The target is an esterase from Actinomycetes.

Target sequence: MPTPSGQYVVQGEILRKYADADGPSGPLGTPISNELPAPNGGHYSKFQTGVIYWSPRTGAHILSGAIRAAWESSGGPDGPLGYPVSDQRPIPGGSVVDFEHGTITDTGGQPQIVTR

Starting minibinder sequence: LKPYRMKSDMLVVHFISDDPNKPNITLEIKRDSGNIVIVDLYEDGGYVKTERVVFTIVETKEGAIIRLEVDGQVFDIKLSKKVFRNDFEEV

Structure prediction before any mutation:
């Protein structure tokens, strides 16, 4: 095997969530970044198909697809919704994620944000 | 010369191959006892094998280098001081 041209490390609670989601063979695929800082004391790590965001208030949660894109476009953890407090889960016709201050629901590729 | 053990339960390291004809490697490194860890080896996300291996650590000015051998291959994991102190401790 090679002397690596680069490496990405996953650790801590982000790693625990990643392992719970079946790690390198699971739906997230392999890491594509080191753990990076995020606003308000959080961190995130990027993977081939999604991201895990962590904060000390909310724990680690997976975001992907249209919900992730909508959340990041609205300011991400520094935006009105804050950090995710649930994983992305299925609902009839789509998926949903709960956030500190609202929700994002995606049905048919049209994410809808409700801020609370 | 300093003995170390893994403090955290797990560490994942993804290595990017410098040869485009060879796979990228992911190691899932799990604490066992002392300087022993259990390593799951993945090639491009596909599980290959699990080995129980010994690691060694050399502290550097930037942090540490963890060395271990899996599937006949030597891996050097470069950790910053912060990551090293989160995941390893002197015995």

Every structure and binding outcome described here is a computed prediction, not a measurement.

What does V12T, in the binder's second strand, do to the starting design?

Result: Computed binding goes down. Binder V12 pairs its backbone with target V10 and rests against target V10 and L15. With threonine, the binder docks differently, pairing with target T115 instead. The two side chains are similar in size, so the likely problem is a hydroxyl in a greasy site. The start remains the working design.

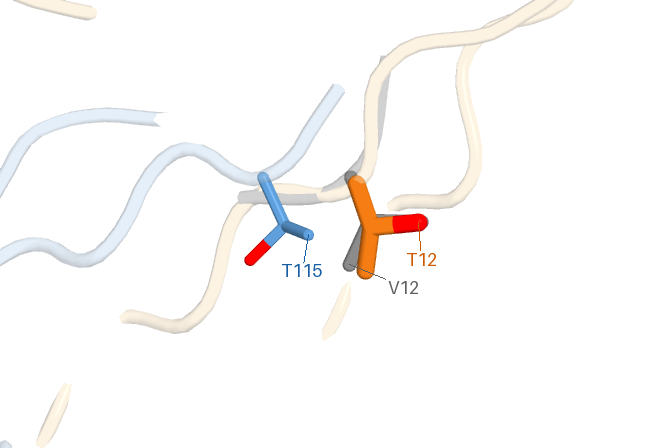
V12T near target T115, with the old binder laid onto the new pose, the old side chain gray, the new one orange and target residues blue. Here and below, any dashes link polar atoms that lie close in one sampled model; the text counts only contacts that most of the models share.

What happens when the binder takes D18E in a loop and Y42Q in strand 4?

Result: The pair is predicted to destabilize the complex greatly. Binder D18 lies against target S5, and binder Y42 against target P24, but the variant has no reliable placement. Losing an aromatic ring beside a proline could matter, though neither swap can be blamed alone.

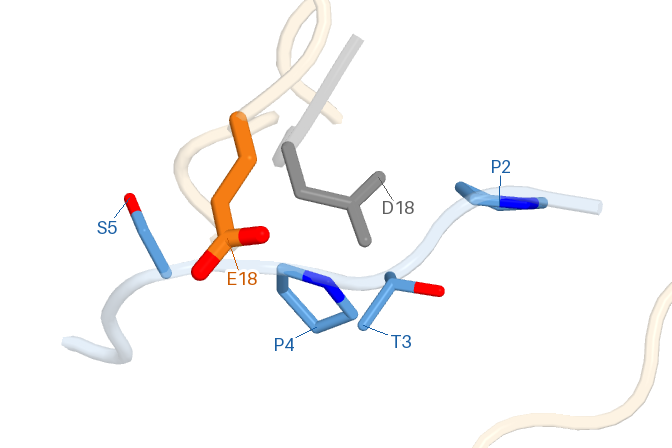
D18E with target P2, T3, P4 and S5.

How does P23S, in a binder loop, fare?

Result: It is expected to hurt. Neither side chain holds a contact with the target, yet binder L79 loses target V9 and binder D87 loses target Q11. Proline's rigidity may help position other parts of the binder.

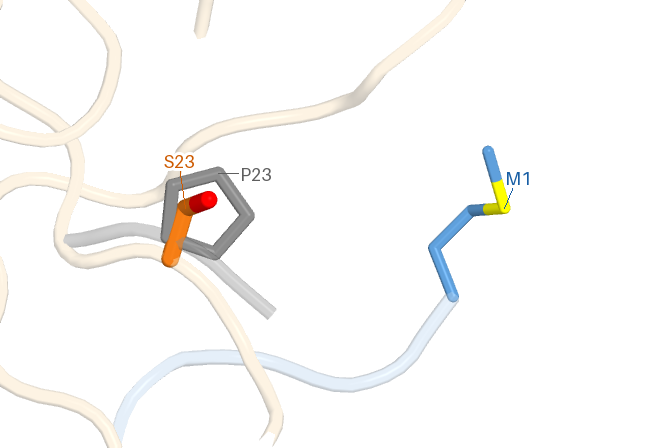
P23S shown with target M1.

What follows from I77Q in the binder's seventh strand?

Result: Computed binding falls sharply. Binder I77 only grazes target Q7, yet with glutamine the binder cannot be placed with confidence. So faint a contact does not explain the loss; perhaps isoleucine supports the binder's own hydrophobic core.

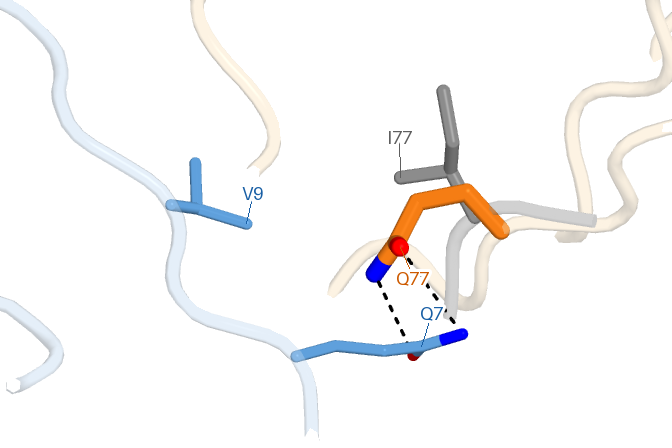
I77Q with target Q7 and V9.

Back in binder strand 2, what does F15R do?

Result: The swap is predicted to destabilize the complex severely. Binder F15 sits against target P4 and Q7, whereas the arginine variant yields no trustworthy arrangement. A flexible, charged side chain is probably a poor substitute for a nonpolar ring here.

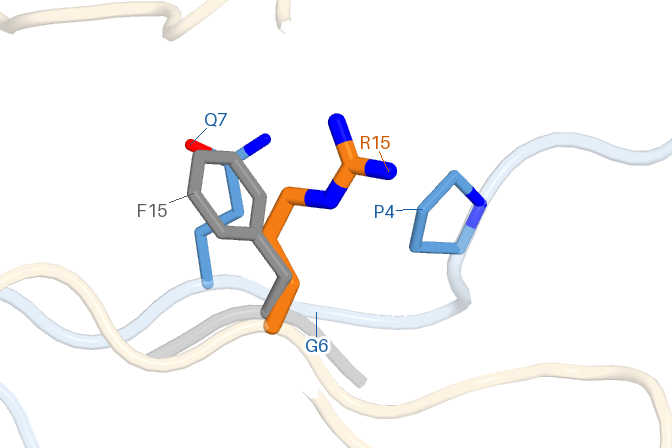
F15R beside target P4, G6 and Q7.

And if arginine goes into binder strand 7, as Q73R?

Result: Computed binding is about the same. Binder Q73 touches target M1, while arginine finds no lasting partner, suggesting that this contact at the tip of the target chain contributes little. The swap is not kept.

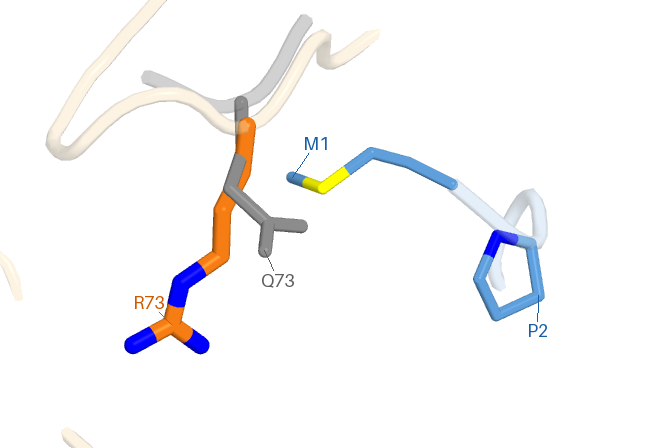
Q73R with target M1 and P2.

What is the effect of D9S, in a binder loop?

Result: It is expected neither to help nor to hurt. Serine gives up the salt bridge from binder D9 to target R16. Elsewhere, binder V74 picks up target M1, and binder D87 leaves target Q11. The charge pair seems dispensable, as is common where water competes for charged groups.

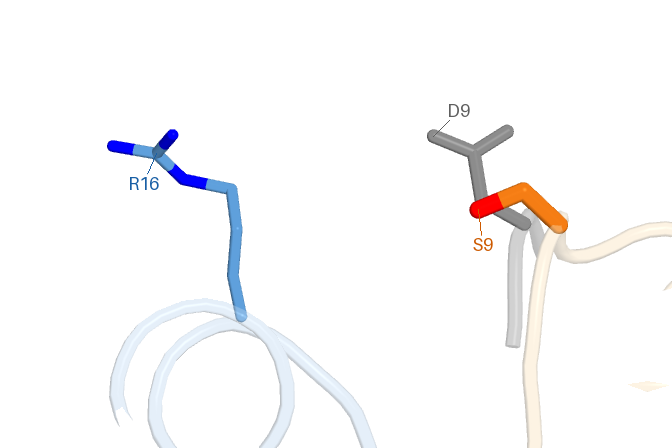
D9S with target R16.

How does the binder respond to F15V in strand 2?

Result: Computed binding drops steeply. Where phenylalanine covers target P4 and Q7, valine only skims target G6 and Q7. Binder V12 and V13 lose their packing against target V10 and V9, and binder I16 loses a hydrogen bond to target S5, although binder D76 gains one to target Q7. Valine is nonpolar but probably too short. The working design is still the start.

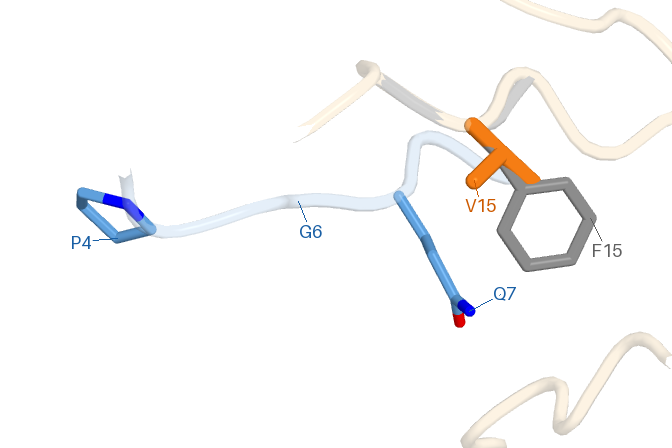
F15V beside target P4, G6 and Q7.

What comes of pairing V12I in binder strand 2 with G46R in strand 5?

Result: Together they are predicted to stabilize the complex, and both enter the working design. Binder I12 keeps the backbone bond to target V10 and the contact with target L15, and now reaches target Y18. Binder position 46 only brushes target S25 before and after. Binder D9, M10 and F15 lose target R16, A19 and P4, respectively. The larger hydrophobic side chain at 12 is a plausible source of the gain, but neither swap is tested alone.

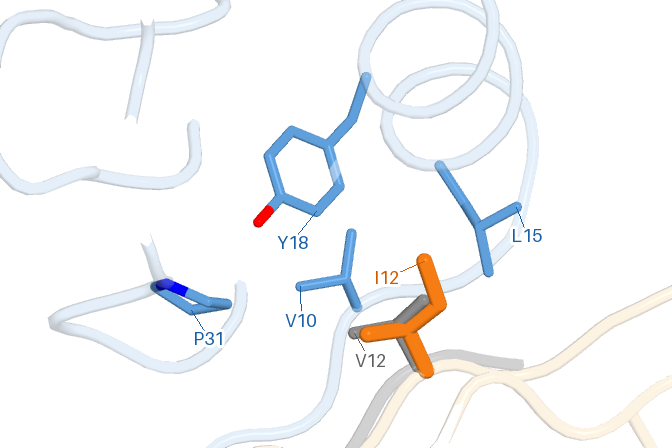
V12I among target V10, L15, Y18 and P31.

What does D87N do in the binder's helix?

Result: Computed binding goes up, and the swap is carried forward. In the working design, binder D87 scarcely meets target Q11, whereas asparagine forms a hydrogen bond with it. An amide can donate as well as accept such bonds, which may make it a better partner for glutamine.

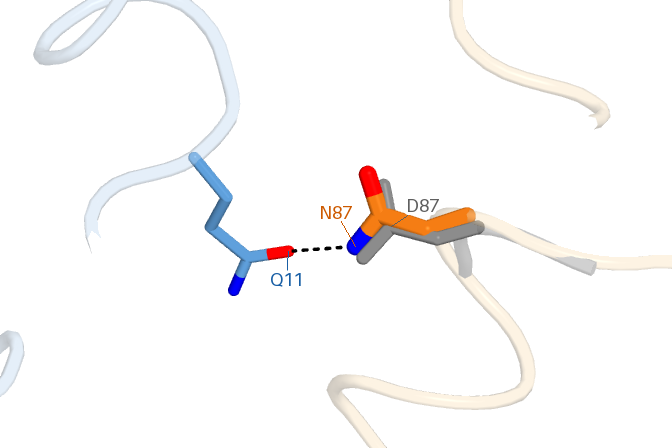
D87N with target Q11.

How do H14V in binder strand 2 and K78Q in strand 7 fare together?

Result: They are expected to hurt badly. Binder position 14 keeps its backbone pairing with target Y8 and still touches target Y8 and P31, but valine misses target T30. Binder I12 also loses packing against target V10. Binder Q78 retains lysine's backbone hydrogen bond to target Q7, so suspicion falls on the missing histidine, though the pair cannot prove it.

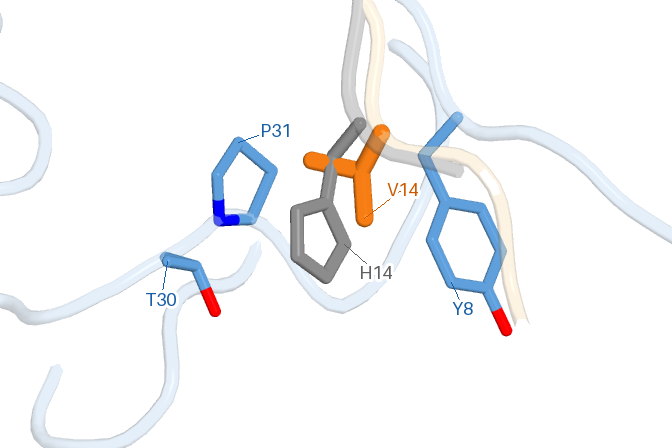
H14V with target Y8, T30 and P31.

What about V74Y in binder strand 7?

Result: Predicted stability hardly moves, and valine stays. Neither residue makes a persistent contact with the target, so the added ring apparently has nothing to hold.

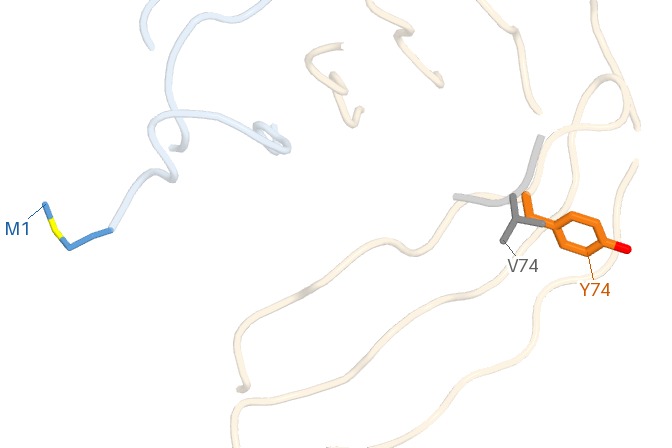
V74Y shown with target M1.

What happens with G45L, in the loop between binder strands 4 and 5?

Result: This variant is predicted to destabilize the complex. Leucine touches target P24 and T30 but gives up glycine's backbone hydrogen bond to target S25. Binder I12, H14 and T26 also lose packing against target V10, Y8 and P24, respectively. The added bulk may reshape the loop or wedge the surfaces apart.

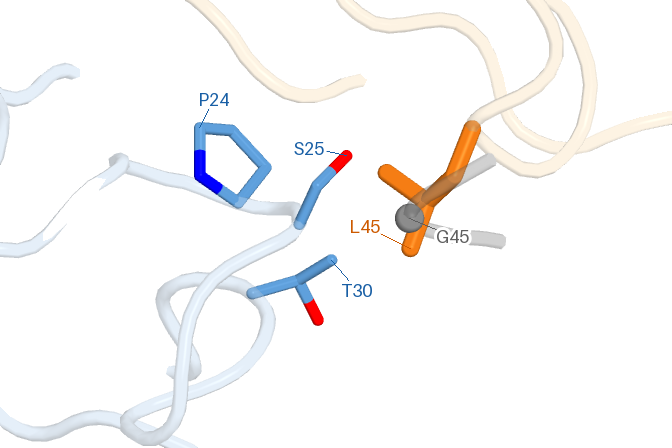
G45L with target P24, S25 and T30.

How does I12L, an exchange of isomers in binder strand 2, turn out?

Result: It is expected to help, and it joins the working design. Leucine keeps the backbone bond to target V10 and the contacts with target V10, L15 and Y18, while extending to target P24 and P31. Binder D18 gains target T3, and binder G45 pairs its backbone with that of target S25. Leucine branches farther from the backbone than valine or isoleucine, which probably lets it fill this hydrophobic pocket more fully.

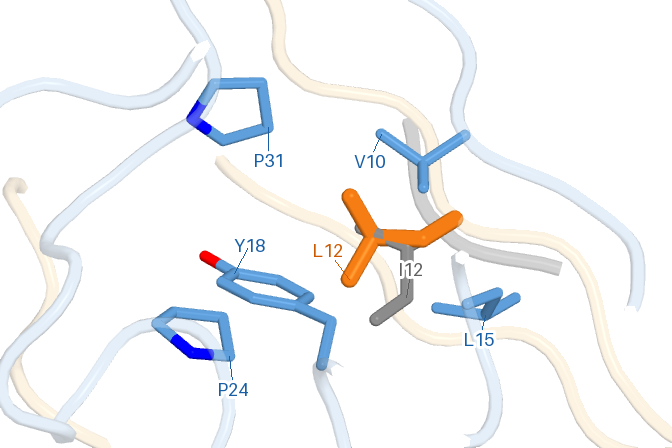
I12L among target V10, L15, Y18, P24 and P31.

What do I66M in binder strand 6 and Q73R in strand 7 do in combination?

Result: Computed binding stays level, and neither is kept. Binder position 66 has no regular target partner either way, and arginine loses glutamine's faint touch on target M1 and P2. Other contacts shuffle: binder F75 meets target P2, binder K82 hydrogen-bonds to target H43, and binder V83 trades target Q11 for V9, which binder L79 releases. These gains and losses may cancel.

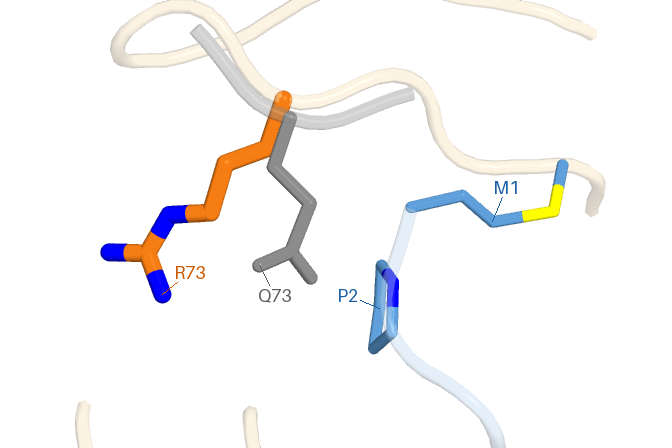
Q73R with target M1 and P2.

What if the binder carries Y42W in strand 4 and L79S in strand 7?

Result: No real change in stability is predicted, so the working design stands. Tryptophan preserves the contact with target P24 and adds a hydrogen bond to target S25, while serine loses leucine's hold on target V9. Binder L12 and D18 lose target P31 and T3, and binder G45 loses its backbone pairing with target S25. Either both swaps are mild or one offsets the other.

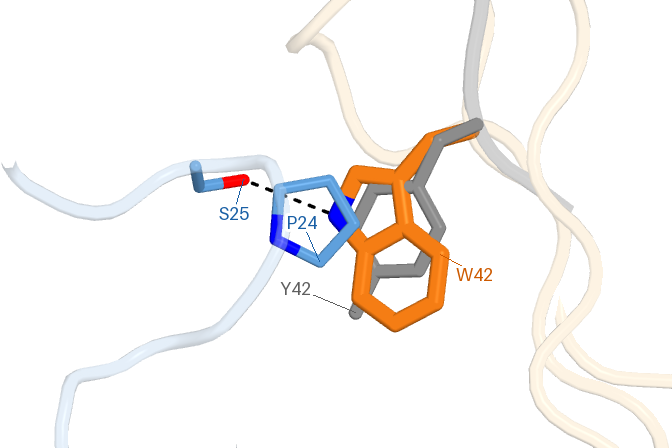
Y42W beside target P24 and S25.

How do F15L and S17Q, both in binder strand 2, affect the complex?

Result: Computed binding is essentially unchanged, and the pair is left out. Leucine still reaches target P4, though not Q7, and binder position 17 only grazes target S5 either way. Binder D18 trades target T3 for a hydrogen bond to target S5, and binder V83 replaces binder V13 and L79 against target V9. Leucine seems to offer the nonpolar reach that valine and arginine lack.

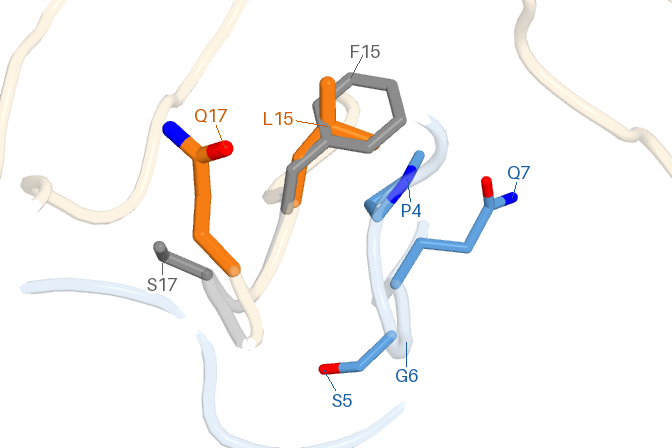
F15L and S17Q with target P4, S5, G6 and Q7.

What does K78V do in binder strand 7?

Result: It is expected to make little difference, and lysine stays. Valine retains the backbone hydrogen bond to target Q7 and adds contact with target P4, while binder I16 loses a hydrogen bond to target S5 and binder D18 leaves target T3. Lysine, glutamine and valine all keep the bond to target Q7, suggesting that it depends little on the side chain.

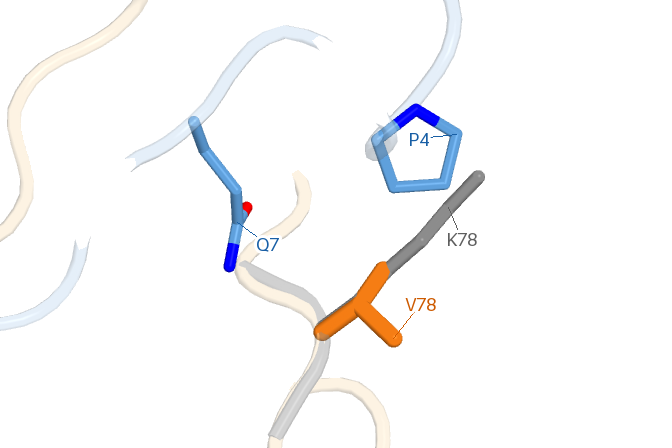
K78V with target P4 and Q7.

What is the effect of E28L with I29M in binder strand 3?

Result: Computed binding holds steady, and neither is adopted. Binder E28 is in marginal contact with target A19, whereas leucine settles against target L15. Binder position 29 stays out of the interface. Binder V13 and D18 lose target V9 and T3, possibly offsetting the new hydrophobic contact.

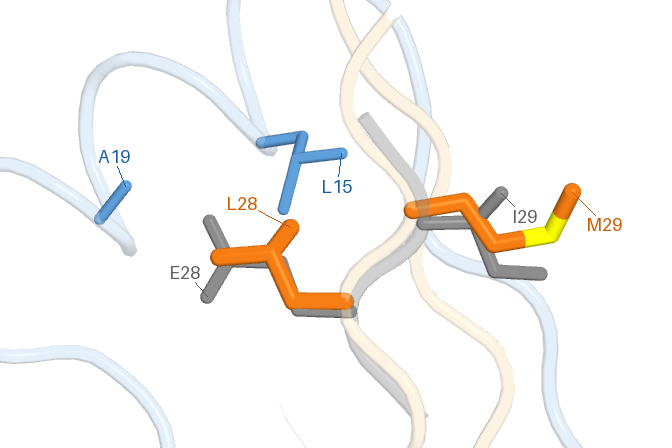
E28L and I29M with target L15 and A19.

The best design overall carries V12L, G46R and D87N, and its computed binding is far better than the start's, with a confidently predicted interface.

Final sequence: LKPYRMKSDMLLVHFISDDPNKPNITLEIKRDSGNIVIVDLYEDGRYVKTERVVFTIVETKEGAIIRLEVDGQVFDIKLSKKVFRNNFEEV

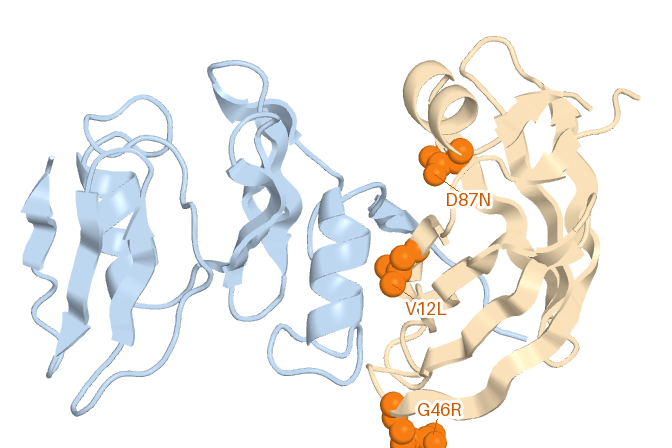
The whole final complex, with the target pale blue, the binder pale orange and side chains that differ from the start as orange spheres.

For this target, the predictions favor a binder strand whose positions 12, 14 and 16 pair backbone to backbone with target V10, Y8, G6 and S5. At binder position 12, leucine best suits the pocket formed by target V10, L15, Y18, P24 and P31. Binder position 15 appears to need a nonpolar side chain long enough to reach target P4, such as phenylalanine or leucine, and histidine is the safer choice at 14.

Around that strand, the predictions favor binder G45 beside target S25 and binder N87 bonded to target Q11. An aromatic residue at binder position 42, against target P24, is prudent, though it is only changed in paired swaps. Binder positions 9, 73, 74 and 78 show some tolerance. The binder swaps to avoid are a polar residue at 12, a short or charged one at 15, bulk at 45, and polar replacements for P23 or I77, which seem to matter despite little direct contact with the target.